User: How does an antibody grip helices that mix charged and greasy side chains, with flexible loops alongside? The target is a response regulator transcription factor from the Terrabacteria group.

Target: MSQKPDSEQGGRLDRLTSREREILECIVGGQSNKEIAATLLISEKTVKNHVSNILRKLELADRTQAAIYALKRGVAGRRLNE

Starting Fv: VH: EVQLVQSGAEVKKPGASVKVSCKASGYNIKRHIMYWVRQAPGQGLEWIGEIFALYDLINFNEKFKSRATLTVDTSTSTAYLELSSLRSEDTAVYYCARFLLNTYWGQGTLVTVSS VL: DIQMTQSPSSLSASVGDRVTITCKASQNVYFWLAWFQQKPGKAPKGLIRSIDILQSGVPSRFSGSGSGTDFTLTISSLQPEDFATYYCQQFGRVPITFGQGTKVEIK

Predicted starting complex, target first:
Amino acid sequence: MSQKPDSEQGGRLDRLTSREREILECIVGGQSNKEIAATLLISEKTVKNHVSNILRKLELADRTQAAIYALKRGVAGRRLNE
Amino acid sequence: EVQLVQSGAEVKKPGASVKVSCKASGYNIKRHIMYWVRQAPGQGLEWIGEIFALYDLINFNEKFKSRATLTVDTSTSTAYLELSSLRSEDTAVYYCARFLLNTYWGQGTLVTVSS
Amino acid sequence: DIQMTQSPSSLSASVGDRVTITCKASQNVYFWLAWFQQKPGKAPKGLIRSIDILQSGVPSRFSGSGSGTDFTLTISSLQPEDFATYYCQQFGRVPITFGQGTKVEIK
Repeated sequence: MSQKPDSEQGGRLDRLTSREREILECIVGGQSNKEIAATLLISEKTVKNHVSNILRKLELADRTQAAIYALKRGVAGRRLNE
Repeated sequence: EVQLVQSGAEVKKPGASVKVSCKASGYNIKRHIMYWVRQAPGQGLEWIGEIFALYDLINFNEKFKSRATLTVDTSTSTAYLELSSLRSEDTAVYYCARFLLNTYWGQGTLVTVSS
Repeated sequence: DIQMTQSPSSLSASVGDRVTITCKASQNVYFWLAWFQQKPGKAPKGLIRSIDILQSGVPSRFSGSGSGTDFTLTISSLQPEDFATYYCQQFGRVPITFGQGTKVEIK
């Protein structure tokens, strides 16, 4: 059974649920789990679970990588100022 | 609640510059990308550029890159678009907008460039 | 650059009709796809973000769907206040680009 990953970039973003997309947007904005919980009116424990699922689905190690991934993948050709 | 309130209408001559302000309230302006978009009379929408103060990220539509400057003053929660070397084709309504976590648009700033 | 092509350019419909507007991207825009409404002389108003997330205060008759390059805005039962121009927009890739708009007229 072939387990070859999708060769086109961005297929991993399609794995996210609507709630996970919302949380990823908060992560891009540099929000803590407490701030995300307040923004979305859910518990911090629920936020932590969603963050863990996002990291697993995107195959990333931490939330900083997720923010950078979303910025680079969602903003192709964007450059940080020197 | 989130609001984006822009500066008033401007009338300019060709060759002049304009600086449009966009005051954000109800959120931390540095934590979201601020987009600038314009709409010429009877036409569609055109992206000018974006600024994300948290990451010091600024990107422009290449059409405007040489004439546009984007800044954010976090102490006043105000974003600015400055567009120089104006021409009649720059006549448009200029909008600031935030697209992450609900979409918000400023009310628009009409800039008229005429002889 | 990613071209966003809307269909149709305009339509006329009766109150209560189901209205469907499509938007095609020339490249994959992932979930960085939004829909907004604009009435003459007014600023745009956000309706849907991330393909299918309804914005706060937007009536539930509005919905979005699609993936990758093909997206749809649906108004399940058109109301008189829905007379407007509707735009899709991708904001995931530079330059940010917009559909040309779809004007919805009430019969």

Advisor: It has to cover nonpolar surface without stranding charges. The structures and the effects of each edit are computed, not measured. HC and LC mark the binder's heavy and light chains, each numbered sequentially.

User: What do HC p.His32Phe, LC p.Ile51Leu and LC p.Arg93Ser do to the interaction? His32 has no steady contact, while Ile51 grazes target Arg21 and Arg93 grazes target Gly74.

Advisor: They tighten it in the prediction, and all carry forward. Ser93 brushes target Arg78 and Arg79, the other two make no steady contact, and LC Ser50 loses a hydrogen bond to target Glu25. These contacts don't explain the gain.

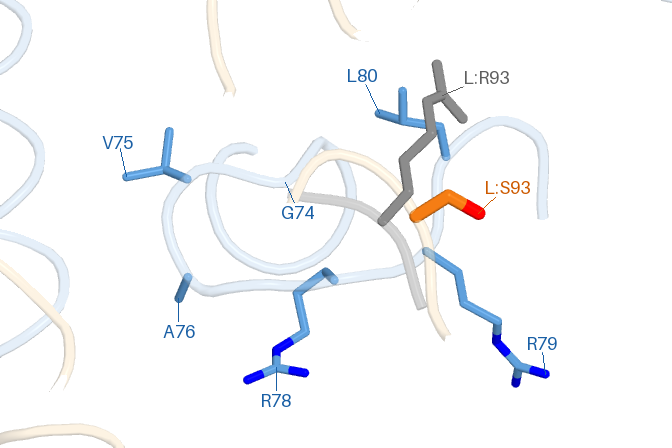
LC p.Arg93Ser near target Gly74, Arg78 and Arg79, with the old side chain gray, the new orange and the target blue. In every panel, a dashed line is a polar contact in that particular model; the text counts only contacts that most of the models share.

User: With HC p.Tyr55Ser and LC p.Ser50Arg, is less affinity retained than in the best design so far? Tyr55 hydrogen-bonds to target Val28's backbone and packs against Val28 and Leu71; Ser50's backbone bonds to target Arg21.

Advisor: Yes, far less is predicted, and no reliable pose emerges. Losing the ring or putting arginine beside arginine could each be responsible.

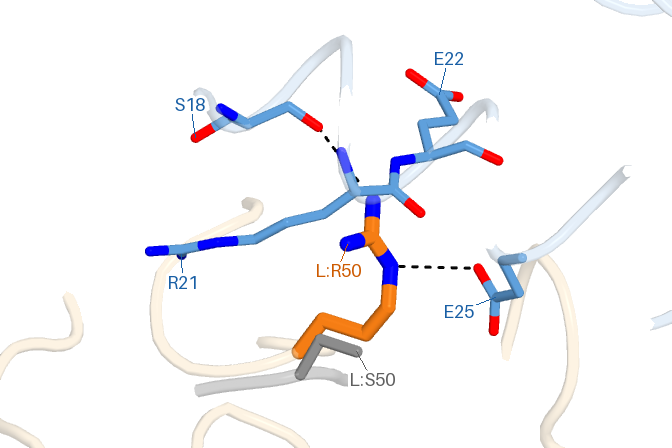
LC p.Ser50Arg near target Arg21, Glu22 and Glu25.

User: Does HC p.Leu101Glu help or harm? The leucine rests against target Glu25 and Cys26.

Advisor: It harms predicted binding badly, leaving no trustworthy pose. A carboxylate probably packs poorly here and repels Glu25.

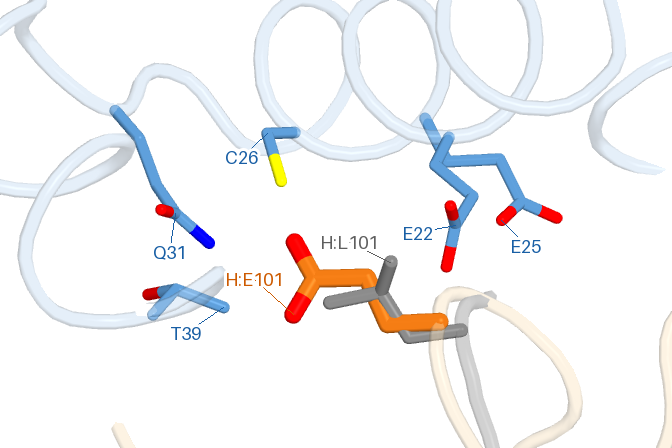
HC p.Leu101Glu, overlaid on the earlier pose, near target Glu25 and Cys26.

User: Does HC p.Tyr55Val alone, replacing the ring on target Val28 and Leu71, bring stronger binding?

Advisor: No, modelled binding weakens sharply and the pose becomes uncertain. Valine is nonpolar but presumably too short, and it cannot supply the hydroxyl's hydrogen bond.

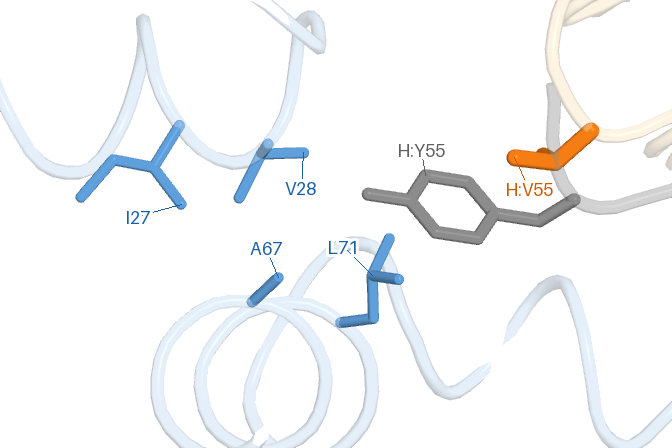
HC p.Tyr55Val near target Val28 and Leu71.

User: Say we introduce HC p.Ile33Phe and LC p.Phe91Thr. Ile33 grazes target Ala76, and Phe91 lies against target Val75. Gain, loss or no real change?

Advisor: A predicted gain, and both are kept. Phe33 packs against target Leu71 and Arg78, while Thr91 only brushes Val75 and Arg78. HC Tyr35 and Glu50 also pick up Arg78. The new ring may fill space better, though neither edit is isolated.

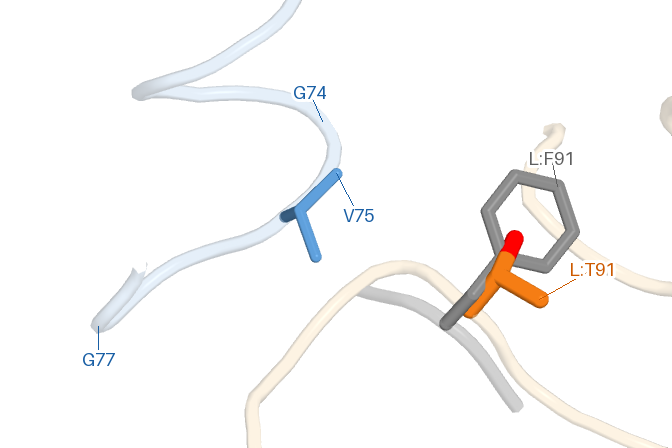
LC p.Phe91Thr near target Gly74, Val75 and Gly77.

User: What do HC p.Glu50Lys, HC p.Tyr55Trp and LC p.Ser93Leu do to the interaction? Glu50 forms a salt bridge with target Arg78, Tyr55 holds Val28, Leu71 and Leu80, and Ser93 grazes Val75 and Ala76.

Advisor: They loosen it greatly in the model. Lys50 bonds to target Val75's backbone and Leu93 meets Gly77, but Trp55 only skims Val28. Losing both the salt bridge and tyrosine's fit plausibly outweighs the additions.

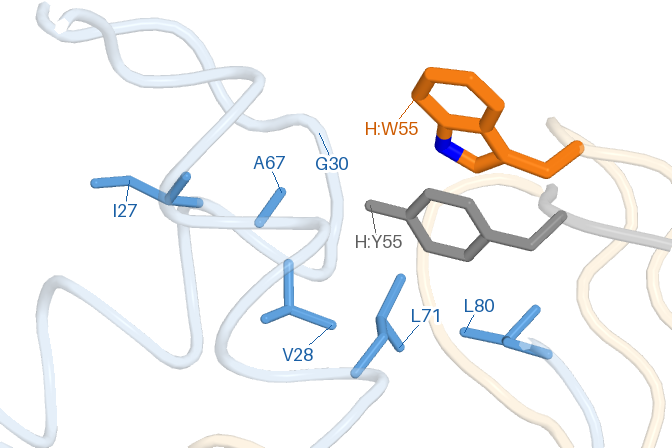
HC p.Tyr55Trp near target Val28, Leu71 and Leu80.

User: Is less affinity retained with LC p.Tyr30Phe, p.Ile53Glu and p.Gly92Ser? Tyr30 touches target Gly10, Ile53 touches Ser18 and Glu22, and Gly92 shares a backbone hydrogen bond with Ala76.

Advisor: Yes, much less is expected, with no dependable pose. Glutamate beside target Glu22 is a suspect, but the edits can't be separated.

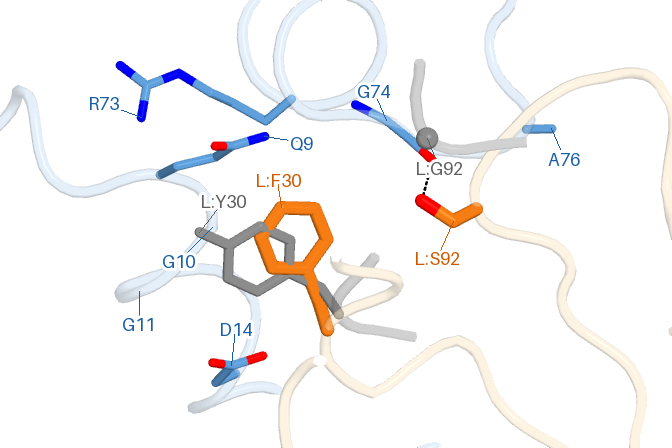
LC p.Tyr30Phe and p.Gly92Ser near target Gly10, Arg73 and Ala76.

User: Do HC p.Leu54His, p.Leu100Lys and p.Leu101Lys help or harm? Leu54 grazes target Val28 through Gly30, Leu100 covers Glu25 and Val28, and Leu101 covers Glu25 and Cys26, also bonding to Glu25 through its backbone.

Advisor: They harm predicted binding severely, and no pose is convincing. Although Glu25 is acidic, this patch seems to prefer nonpolar cover, consistent with the earlier glutamate at HC 101.

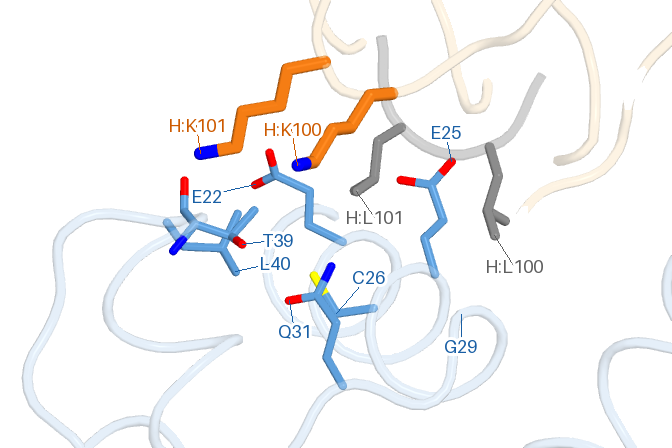
HC p.Leu100Lys and p.Leu101Lys, overlaid on the earlier pose, near target Glu25 and Cys26.

User: Does HC p.Tyr55Asp, replacing the ring against target Val28, Leu71 and Leu80, strengthen binding?

Advisor: No, computed binding is far weaker, without a settled pose. A short, charged side chain probably suits neither these nonpolar neighbors nor Val28's backbone carbonyl.

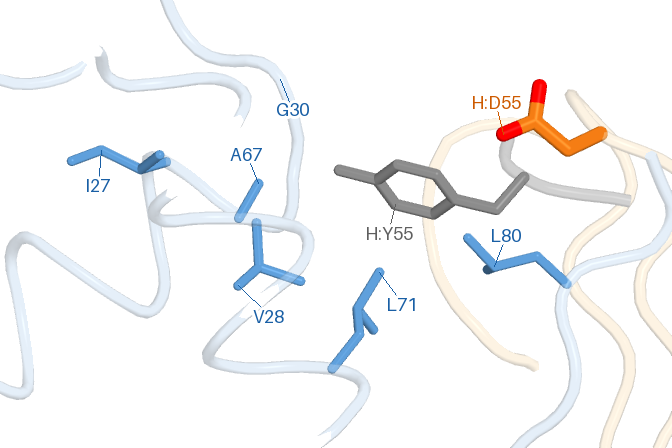
HC p.Tyr55Asp, overlaid on the earlier pose, near target Val28, Leu71 and Leu80.

User: Take HC p.Phe33Ala, HC p.Leu100His and LC p.Thr91Val. Phe33 touches target Leu71 and Arg78, Leu100 touches Glu25 and Val28, and Thr91 grazes Val75 and Arg78. Gain, loss or neither?

Advisor: A predicted loss. Ala33 and Val91 make only glancing contacts, His100 engages target Val75 through Gly77 instead, and HC Tyr35 and Glu50 lose their bonds to Arg78. Reduced helix packing may contribute.

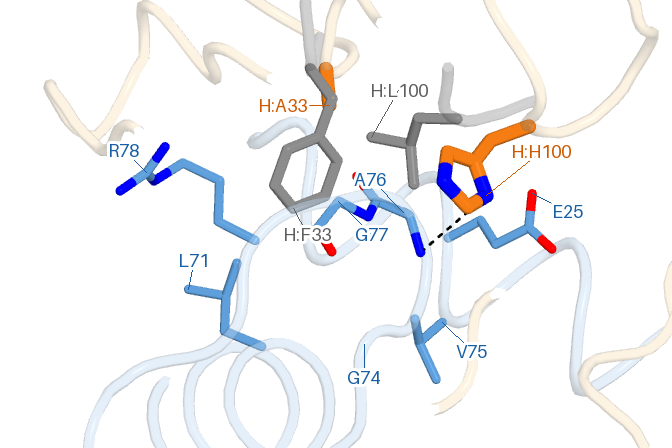
HC p.Leu100His and p.Phe33Ala near target Glu25, Leu71 and Val75 through Arg78.

User: What do HC p.Leu57Asn and LC p.Trp32Met do to the interaction? Leu57 lies against target Arg78 and Leu80; Trp32 packs against Gly74 and bonds to its backbone.

Advisor: They loosen it drastically in the prediction, leaving the pose unresolved. Asparagine offers less greasy surface and methionine lacks the indole's hydrogen-bond donor, so either could matter.

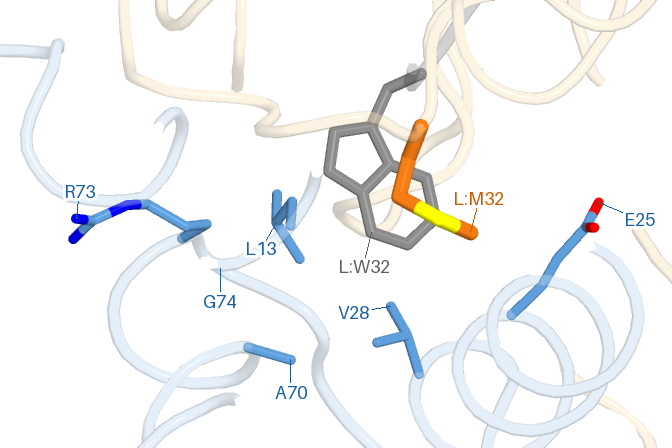
LC p.Trp32Met near target Leu13, Arg73 and Gly74.

User: Does LC p.Tyr30Arg retain less affinity? The tyrosine sits against target Gly10.

Advisor: No, predicted affinity is about the same, and the edit is not kept. Arginine still touches Gly10, bonds to its backbone and forms a salt bridge with target Asp14. Perhaps these bonds barely repay the cost of shedding water.

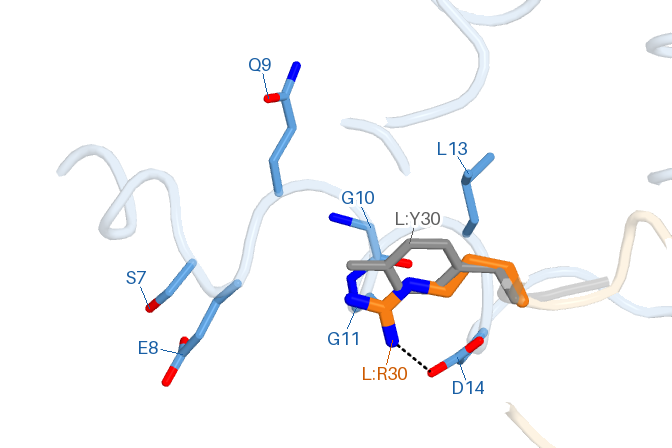
LC p.Tyr30Arg near target Gly10 and Asp14.

User: Does LC p.Gly92Leu help or harm? The glycine has that backbone bond with target Ala76.

Advisor: It helps in the model and carries forward. Leucine packs against target Arg73, and its backbone bonds to Arg78. HC Phe33, Tyr35 and Glu50 give up contacts with Arg78, while HC Tyr55 reaches target Ile68, and HC Ile58 and Asn59 bond to Asn81 and Leu80 respectively. The added bulk apparently reseats the target's tail.

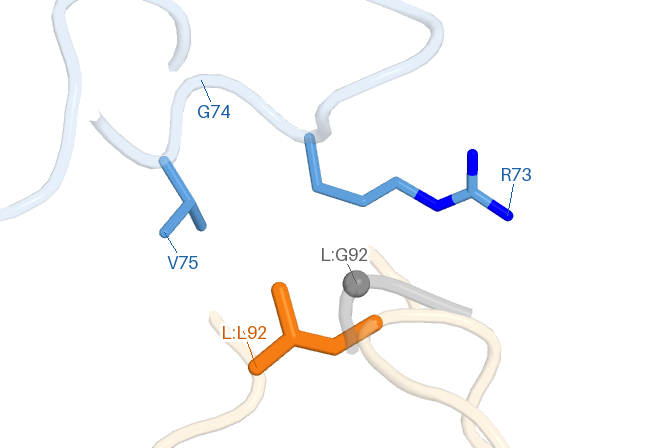
LC p.Gly92Leu near target Arg73, Gly74 and Val75.

User: Does LC p.Thr91Gly bring stronger binding? The threonine's backbone now bonds to target Arg73.

Advisor: No, predicted binding roughly matches the best design so far, and threonine stays. Glycine makes the same bond, suggesting the side chain adds little.

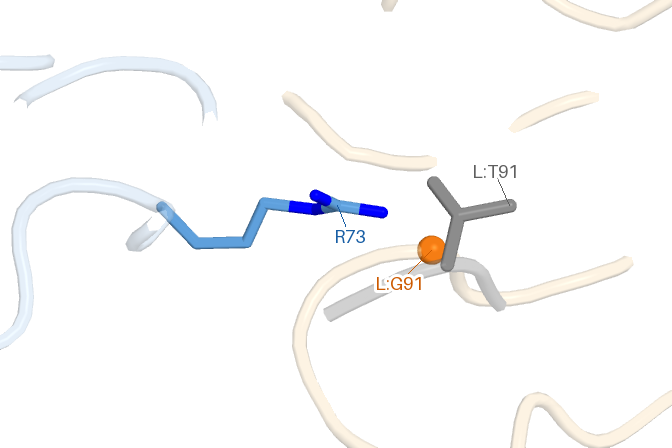
LC p.Thr91Gly beside target Arg73.

User: Say we apply HC p.Phe33Ile and LC p.Ser93Arg, restoring the starting residues. Phe33 rests on target Leu71, and Ser93 grazes Arg78. Gain, loss or neither?

Advisor: A large predicted loss. Neither replacement makes steady contact, the pose shifts, and HC contacts with target Ile68, Leu80 and Asn81 disappear. The missing ring, or repulsion near Arg78, could be the cause.

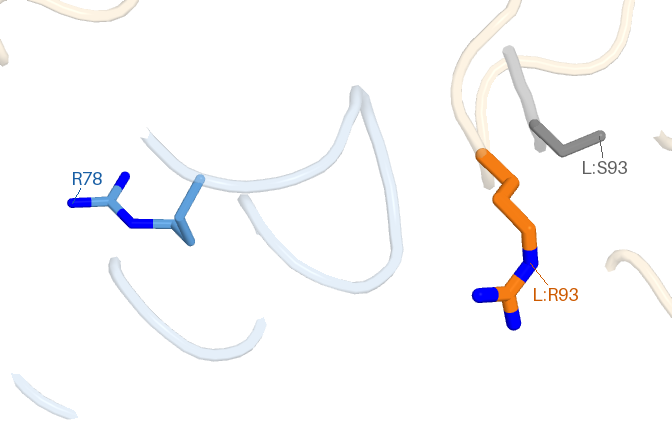
LC p.Ser93Arg beside target Arg78.

User: What does HC p.Asn59Arg do to the interaction? The asparagine bonds to the backbones of target Leu80 and Glu82 and touches Asn81.

Advisor: It loosens the modelled interaction. Arginine bonds to target Leu71's backbone but approaches the like-charged Arg73, and neighboring HC residues lose contacts with Ile68, Leu80 and Asn81. Compact, neutral asparagine likely holds the tail better.

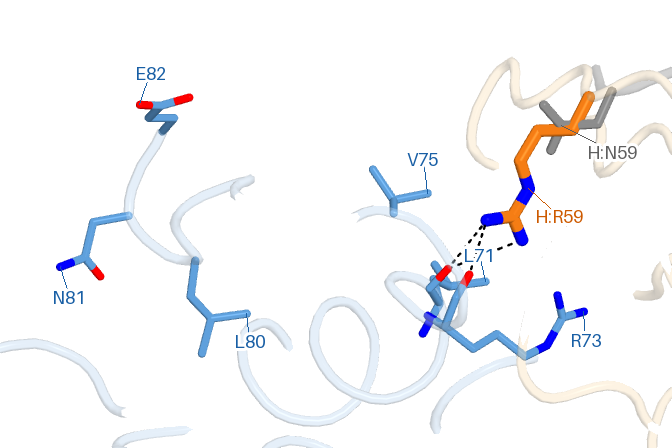
HC p.Asn59Arg near target Leu71, Arg73 and Leu80 through Glu82.

User: Which design comes out best overall?

Advisor: The one from the LC p.Gly92Leu step, which also carries HC Phe32 and Phe33 and LC Leu51, Thr91 and Ser93. It is predicted to bind far better than the start, with a confidently modelled interface.

Final Fv: VH: EVQLVQSGAEVKKPGASVKVSCKASGYNIKRFFMYWVRQAPGQGLEWIGEIFALYDLINFNEKFKSRATLTVDTSTSTAYLELSSLRSEDTAVYYCARFLLNTYWGQGTLVTVSS VL: DIQMTQSPSSLSASVGDRVTITCKASQNVYFWLAWFQQKPGKAPKGLIRSLDILQSGVPSRFSGSGSGTDFTLTISSLQPEDFATYYCQQTLSVPITFGQGTKVEIK

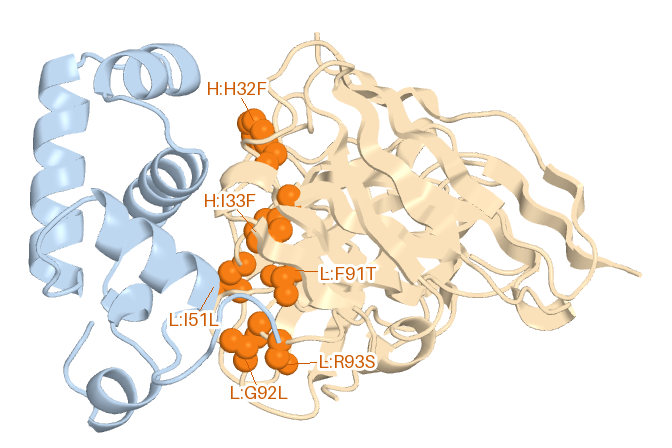
The final complex, with the target pale blue, the binder pale orange and the changed side chains as orange spheres.

User: What does this target want from a binder?

Advisor: The predictions favor nonpolar cover edged with hydrogen bonds. HC Tyr55 packs against target Val28, Ile68 and Leu71 while bonding to Val28's backbone, flanked by HC Phe33 and Phe52. HC Leu100 and Leu101 cover target Glu25 and its neighbors. LC Leu92 and Trp32 meet target Arg73, while HC Leu57 and neutral Asn59 hold the tail.

Complementary charges persist throughout, though untested individually: HC Arg31 with target Glu35, LC Arg49 with Glu22 and Glu25, and LC Asp52 with Arg21. LC 30 tolerates arginine and LC 91 glycine.

The predictions argue against replacing HC Tyr55, charging HC 101 or putting arginine at HC 59. From combined edits only, they also discourage shrinking HC Phe33 and placing like charges together elsewhere.